# Variants of a minibinder against a bacterial GNAT acetyltransferase

The target is a bacterial acetyltransferase (GNAT) domain-containing protein.

Target sequence: MPKYEEEKGYYFAICLKENNTPIGYVAVSGKDSRDFGYGLMQEYWGQGLVTEASEAVLDFLKSTDIKFITATHDIHNVGSGKVMEKIGLEYKYTYQELWQPKNIVVTFRMYQLNFDNKQDSIYMEYWNKYSEHFIETSLD

Starting minibinder sequence: MVRVLIRFGAGAEEFEEFVARIRARSRNGFPTTEEEEREFLRAAAEVLRRYLREDDLEAVGLDRAEVEEILRALRRRLRR

This is the structural model for those sequences.
Amino acid sequence: MPKYEEEKGYYFAICLKENNTPIGYVAVSGKDSRDFGYGLMQEYWGQGLVTEASEAVLDFLKSTDIKFITATHDIHNVGSGKVMEKIGLEYKYTYQELWQPKNIVVTFRMYQLNFDNKQDSIYMEYWNKYSEHFIETSLD
Amino acid sequence: MVRVLIRFGAGAEEFEEFVARIRARSRNGFPTTEEEEREFLRAAAEVLRRYLREDDLEAVGLDRAEVEEILRALRRRLRR
Repeated sequence: MPKYEEEKGYYFAICLKENNTPIGYVAVSGKDSRDFGYGLMQEYWGQGLVTEASEAVLDFLKSTDIKFITATHDIHNVGSGKVMEKIGLEYKYTYQELWQPKNIVVTFRMYQLNFDNKQDSIYMEYWNKYSEHFIETSLD
Repeated sequence: MVRVLIRFGAGAEEFEEFVARIRARSRNGFPTTEEEEREFLRAAAEVLRRYLREDDLEAVGLDRAEVEEILRALRRRLRR
């Protein structure tokens, strides 16, 4: 058996075409959530680069056996929610974590994209785990 | 404008560990810091050097000349 076949995520470096310079990343977790994440060096923000790279990654994922991805963001990071919407993820619900030991409440929005258009399943682990959860009627 | 050049899906434990550390601290709610960016560059370099050392490039669909060019770019950025 090839040594790389088990539970795997997908990890990508975002590179500029002109000189192959690495400037950020896109990652899809191998865990059940298929958590979709990205990072971009600050000097390259505001140019639609994460959106461009993420769309390319999503096209690649359609060729894999992954059925869906999720993404979450802190409610105060509006920019992350906009990227998720632009690349086709849909808002599903909001939940609150209580971070110890300082009892800090952190509020997250959960987004999901199902690659099979016939599927309407929703990843419910955060909803079930955190008793403080709800569906927002307006996100902005 | 952007090229997704490096697919680390197989055997990318160092990069996977980096992502896990960053997301545990930052999640998709925070911009990356300069130190986190350097950490990303180091993790990418470690995976690519291991692929070269273990002759794994064909198995992960990467071209040797491209990987060497990327490593030179990583070294330049890490010196800043």

All structures here are predicted, and every binding outcome is inferred from them rather than measured.

1. The first mutant combines R3Y, in the binder's strand, with G11M, in the following loop, and is a poorer predicted binder than the starting design. Originally, R3 pairs its backbone with target C15, lies against target K17 and hydrogen-bonds to target N20, while G11 makes no lasting contact. The mutant cannot be placed reliably on the target. Tyrosine may lack arginine's flexible polar reach, or the loop may need glycine's freedom. The starting sequence remains the working design.

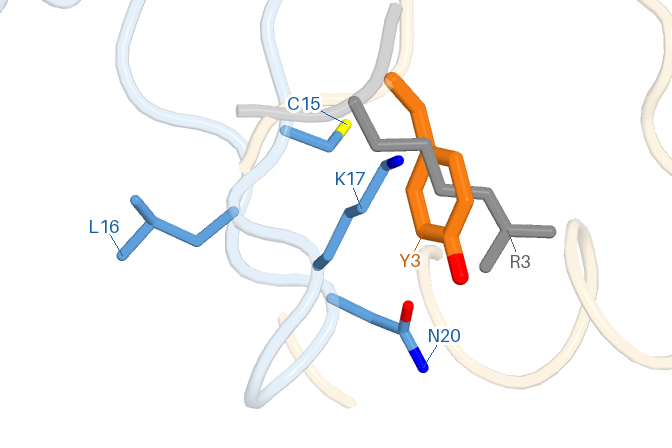
Binder mutation R3Y beside target C15, L16, K17 and N20, with the old side chain gray, the new one orange and target residues blue. Throughout, dashed lines are the polar contacts of just the one model drawn; the discussion ignores those that don't recur across predictions.

2. F15D, in the binder's first helix, is expected to hurt binding. F15 rests against target Y11 and Y25, whereas the aspartate mutant has no well-defined bound position. A short, charged side chain probably cannot cover these aromatic rings and would be costly to remove from water. F15 is retained.

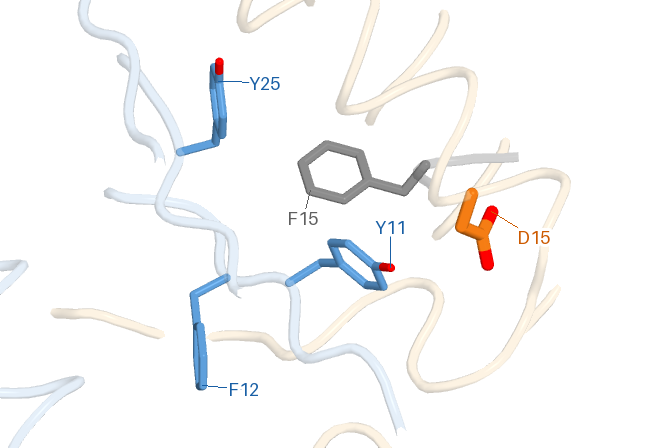
Binder mutation F15D with target Y11, F12 and Y25.

3. At the next helical position, E16F is predicted to diminish binding. E16 contacts target Y11, and no dependable complex emerges with phenylalanine in its place. An aromatic ring might seem a natural partner for tyrosine, so the old contact does not explain the result; the position may be exposed enough to prefer a polar residue. The mutation is dropped.

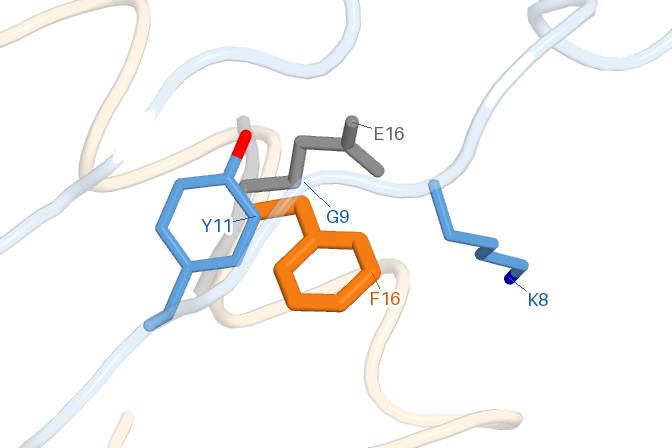
Binder mutation E16F near target K8, G9 and Y11.

4. Pairing F15A with E54H, in the second helix, gives a poorer predicted binder. Alanine removes the ring that meets target Y11 and Y25, while E54 has no persistent target contact to lose. The mutant's placement is uncertain. Lost aromatic packing would agree with F15D, although a contribution from E54H cannot be excluded. Neither mutation is kept.

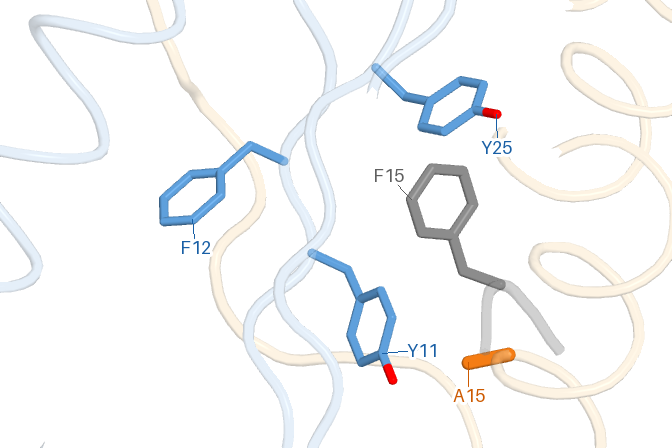
Binder mutation F15A shown against target Y11, F12 and Y25.

5. The strand mutations R3Q and I6V are together expected to hurt. In the working design, R3 engages target C15, K17 and N20, and I6 both touches target A13 and pairs with its backbone. No trustworthy bound arrangement is found for the mutant, which is set aside. Both new side chains are shorter and may support the strand pairing less well, but their effects cannot be separated.

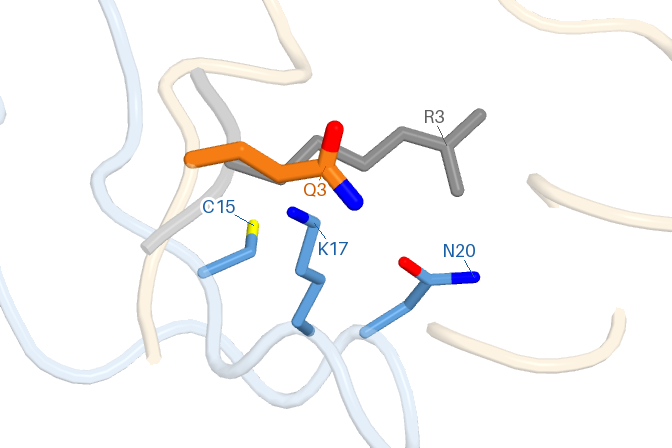
Binder mutation R3Q with target C15, K17 and N20.

6. V4R, also in the strand, is predicted to boost binding. V4 lies against target A53, whereas R4 takes over the backbone pairing with target C15 and the hydrogen bond to target N20 previously made by R3. Its neighbours follow: binder V2 pairs with target K17, R3 leaves K17 for target L49, and L5 meets target A53. This suggests that the beginning of the strand slips by one residue, turning arginine toward a polar partner and leucine toward a nonpolar surface. The mutant becomes the working design.

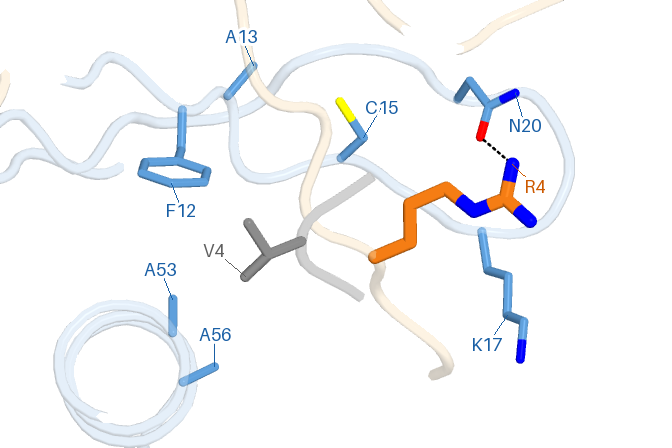
Binder mutation V4R among target F12, A13, C15, K17, N20, A53 and A56.

7. A mutant carrying I6Y, E16F and R77E is a far poorer predicted binder. Beforehand, I6 pairs with target A13 and contacts target C15 and N20, E16 touches target Y11, and R77, in the third helix, forms a salt bridge with target E43. The new contacts cannot be assigned reliably. Tyrosine may crowd the strand, E77 may repel target E43, and E16F was already unfavorable alone. All three are discarded.

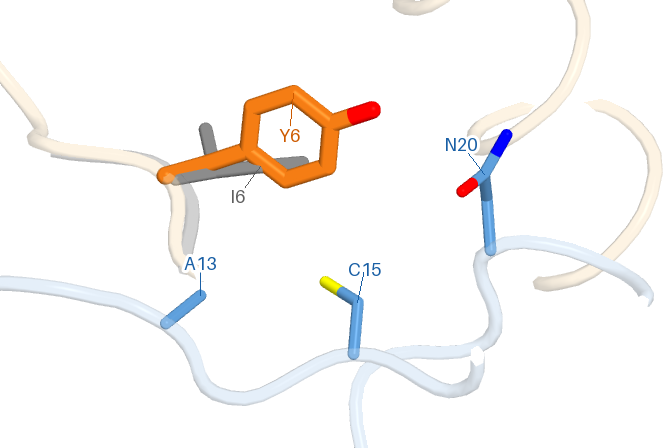
Binder mutation I6Y beside target A13, C15 and N20.

8. E16W with F40T is predicted to diminish binding sharply. E16 contacts target Y11, and F40, in the second helix, covers a broad patch formed by target P22, I23, G24, Y25 and M41. The mutant settles into no convincing complex. Threonine is probably too small and polar to cover that patch, although tryptophan at position 16 may share phenylalanine's drawback there. The working design is unchanged.

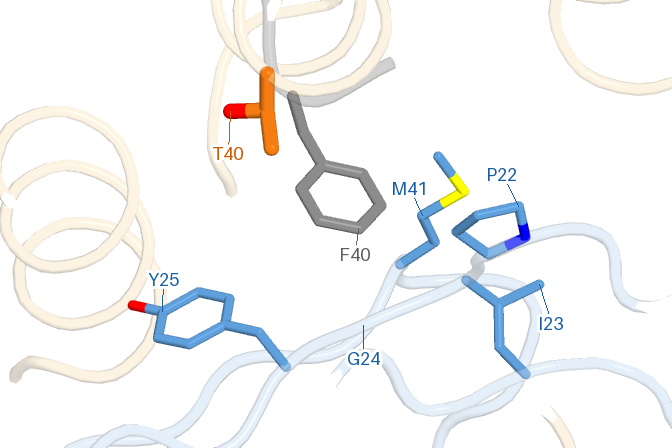
Binder mutation F40T with target P22, I23, G24, Y25 and M41.

9. T32L, in the loop between the first two helices, and E37L, in the second helix, together yield a better predicted binder. T32 touches target W45, whereas L32 lies against target Y25, G39 and L40 and pairs its backbone with L40. Position 37 keeps its contact with target M41 and adds target I23. Elsewhere, binder E16 gains a hydrogen bond to target S29, while F15 and V19 lose contact with target Y25. Leucine plausibly seats the loop against the target's strand, though this mutant does not isolate either mutation. Both enter the working design.

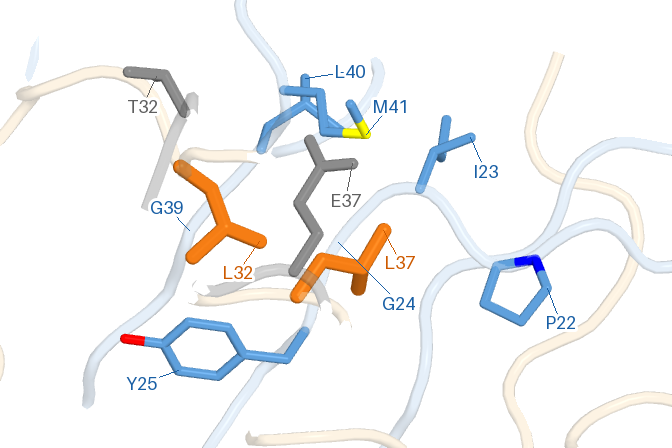
Binder mutations T32L and E37L with target residues including I23, Y25, G39, L40 and M41.

10. I6M leaves predicted binding about the same. Methionine preserves the backbone pairing with target A13 and the contact with target C15, and adds packing against A13. Farther away, binder L37 gains target G24 and R23 loses its packing against target D35. The position appears to accept another aliphatic side chain so long as the pairing survives. The working design keeps I6.

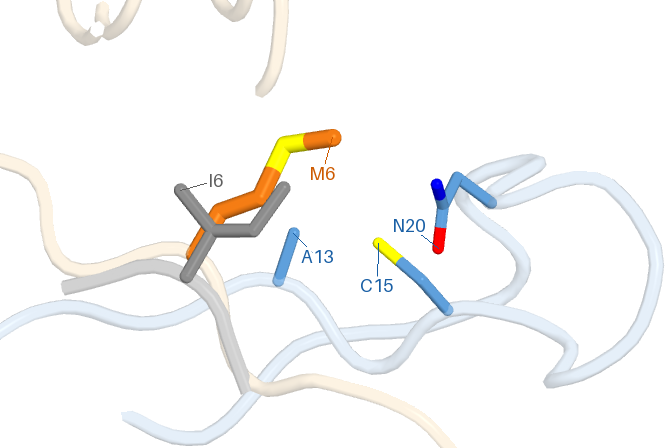
Binder mutation I6M near target A13, C15 and N20.

11. In the second helix, L41W is expected to hurt. L41 touches target P22; tryptophan does too, and also hydrogen-bonds to its backbone. However, binder F8 and F40 both lose contact with target F12. The bulky ring may displace the binder enough to outweigh the new bond, so L41 stays.

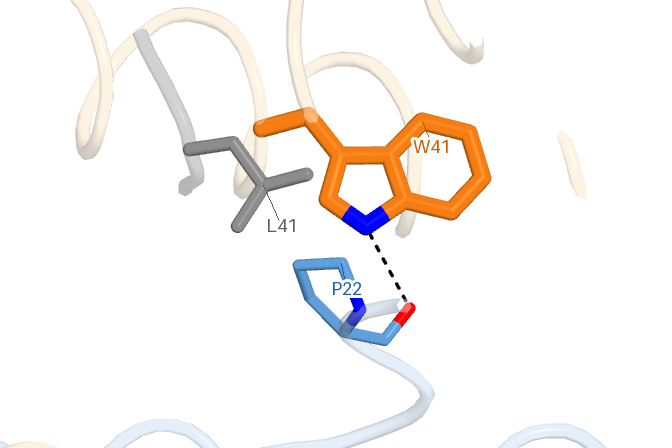
Binder mutation L41W beside target P22.

12. Combining L5I in the strand with N28P in the loop after the first helix is predicted to diminish binding. I5 retains leucine's contacts with target F12 and A53 but loses target I14. N28 hydrogen-bonds to the backbone of target T72 and, through its own backbone, to target N77, whereas P28 has no stable partner. Binder E16 also loses its bond to target S29. Proline lacks hydrogen-bond donors and restricts the loop, which may explain the result, but isoleucine's different branching could matter too. Neither is carried forward.

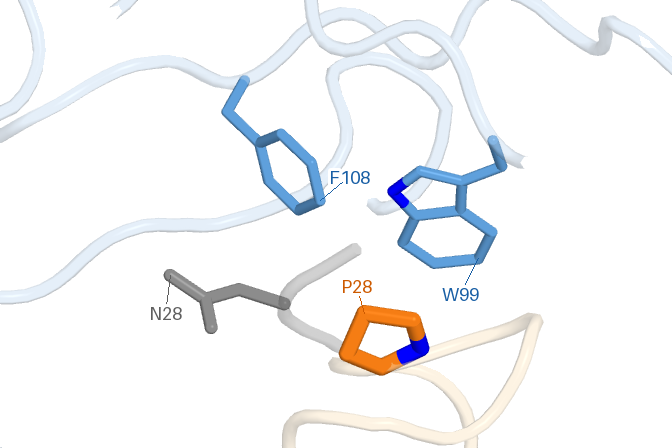
Binder mutation N28P with target W99 and F108.

13. The mutant with V2R near the N terminus, F30L in the loop and the reversion L37E is a far better predicted binder. V2 only grazes target C15, whereas R2 lies along target K17 and pairs with its backbone. L30 rests against target N77, where F30 merely brushes target W45 and N77. E37 keeps target M41 and exchanges the contact with target I23 for a hydrogen bond to the backbone of target Q42. Binder R7 also gains target Y10, despite approaching the like-charged target K8. Firmer strand pairing, a better-fitting loop and the restored polar bond may each contribute. All three mutations join the working design.

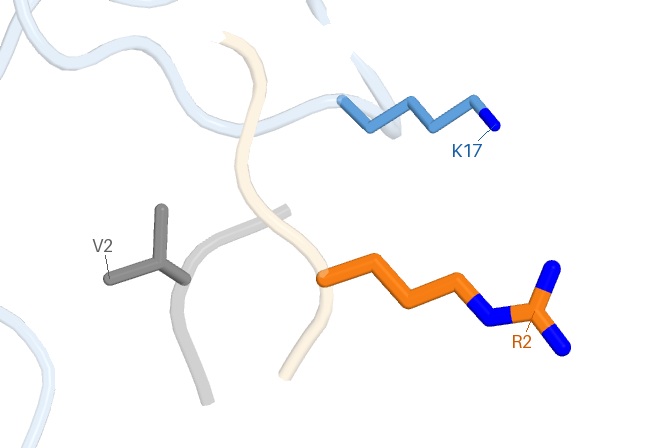
Binder mutation V2R beside target K17.

14. L32S is expected to hurt binding greatly. L32 packs against target G39 and L40 and pairs with the L40 backbone, while serine holds no steady contact. Binder S26 also loses target W99 and F108, and R23 loses its hydrogen bond to target Y126. Serine could in principle make the same backbone bond, so the leucine side chain probably holds the loop where that bond can form. L32 is retained.

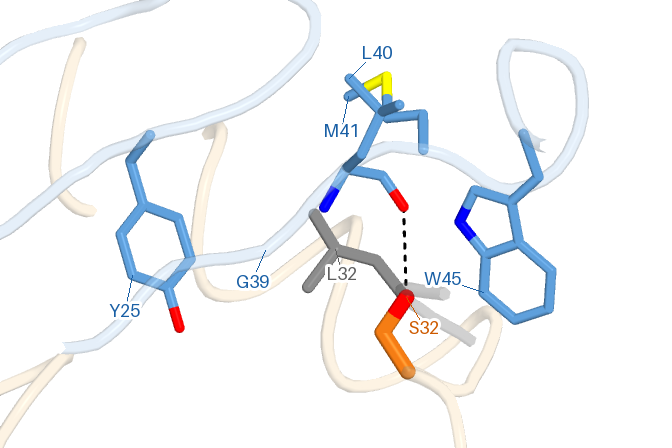
Binder mutation L32S with target Y25, G39, L40, M41 and W45.

15. Introducing G29D and L32D into the same loop produces a much poorer predicted binder. G29 pairs with the backbone of target Y38, and L32 with that of target L40, but the mutant has no credible bound position. A side chain at position 29 may obstruct the close approach that glycine allows, and aspartate at 32 puts charge where leucine packs. Given L32S, losing leucine could suffice, so the effect of G29D remains uncertain. Both are rejected.

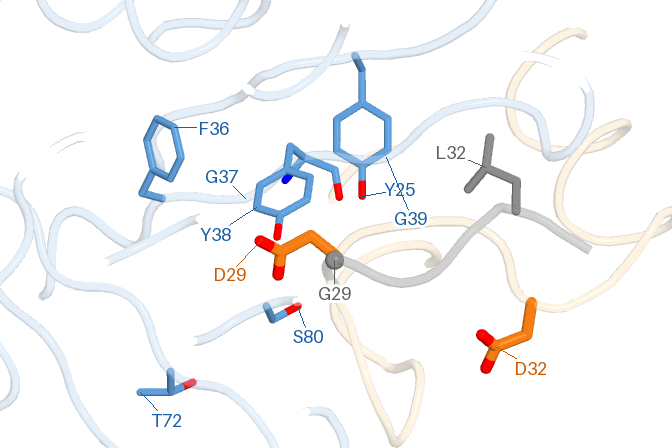
Binder mutations G29D and L32D with target Y25, F36, G37, Y38, G39, T72 and S80.

16. R2G, R7F and the third-helix mutation A73R are together predicted to diminish binding substantially. G2 gives up the pairing with target K17 and only skims target E52. F7 keeps target F12 but trades target Y10 and F60 for A53, A56 and V57 on the target's helix. Position 73 moves from target T21 to target N19, hydrogen-bonding to its backbone. Binder L5 also loses target F12. Disturbed strand packing may outweigh both the new contacts and the relief of charge near target K8, though no single mutation can be blamed. None is adopted.

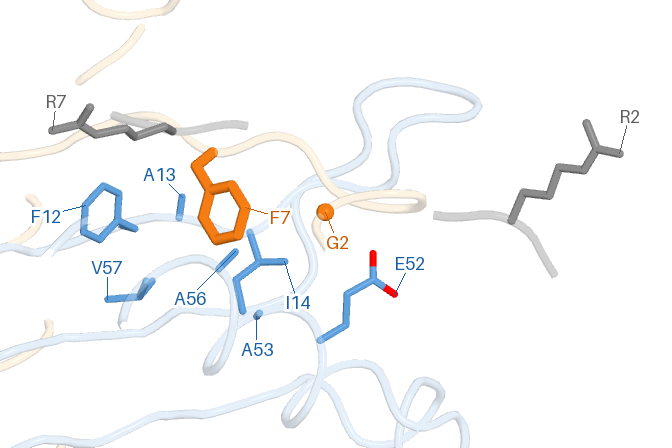
Binder mutations R7F and R2G with target F12, A13, I14, E52, A53, A56 and V57.

The best design overall is mutant 13, a far better predicted binder than the start. It carries V2R, V4R, F30L and T32L, with position 37 back at its original glutamate.

Final sequence: MRRRLIRFGAGAEEFEEFVARIRARSRNGLPLTEEEEREFLRAAAEVLRRYLREDDLEAVGLDRAEVEEILRALRRRLRR

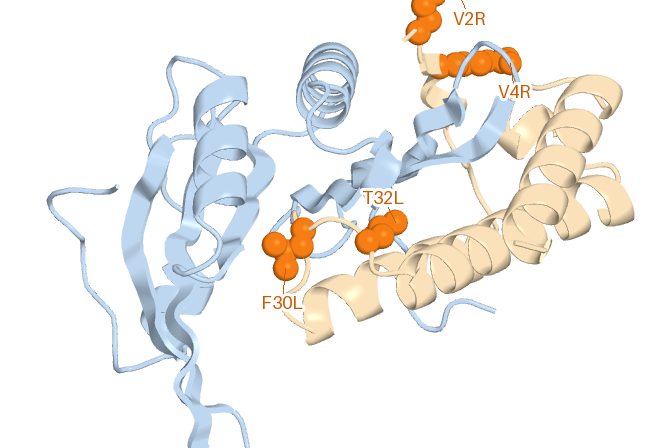
The final complex, with the target pale blue, the binder pale orange and side chains that differ from the start as orange spheres.

The predictions favor a binder that pairs its backbone with the target in two regions. At the N terminus, binder positions 2, 4, 6 and 8 pair with target K17, C15, A13 and Y11, respectively. Arginine suits position 4, where it reaches target N20, and the best design also has arginine at 2 and leucine at 5; isoleucine or methionine serves at 6. In the loop, binder G29 and L32 pair with target Y38 and L40. Leucine at 32 has the strongest support from a single mutation, which points to a need for nonpolar bulk there.

Around these pairings, the favored design keeps aromatic F15 against target Y11 and Y25, and F40 over target P22 to Y25 and M41. Polar links run from binder R23 to target D35, E37 to the backbone of target Q42, and R77 to target E43, though none is tested alone. The predictions disfavor a small polar residue at binder position 32, aspartate at 15, phenylalanine at 16 and tryptophan at 41. On the weaker evidence of combined mutations, they also argue against shrinking F15 or F40, placing glycine at 2 or proline at 28, and reversing the charge at 77.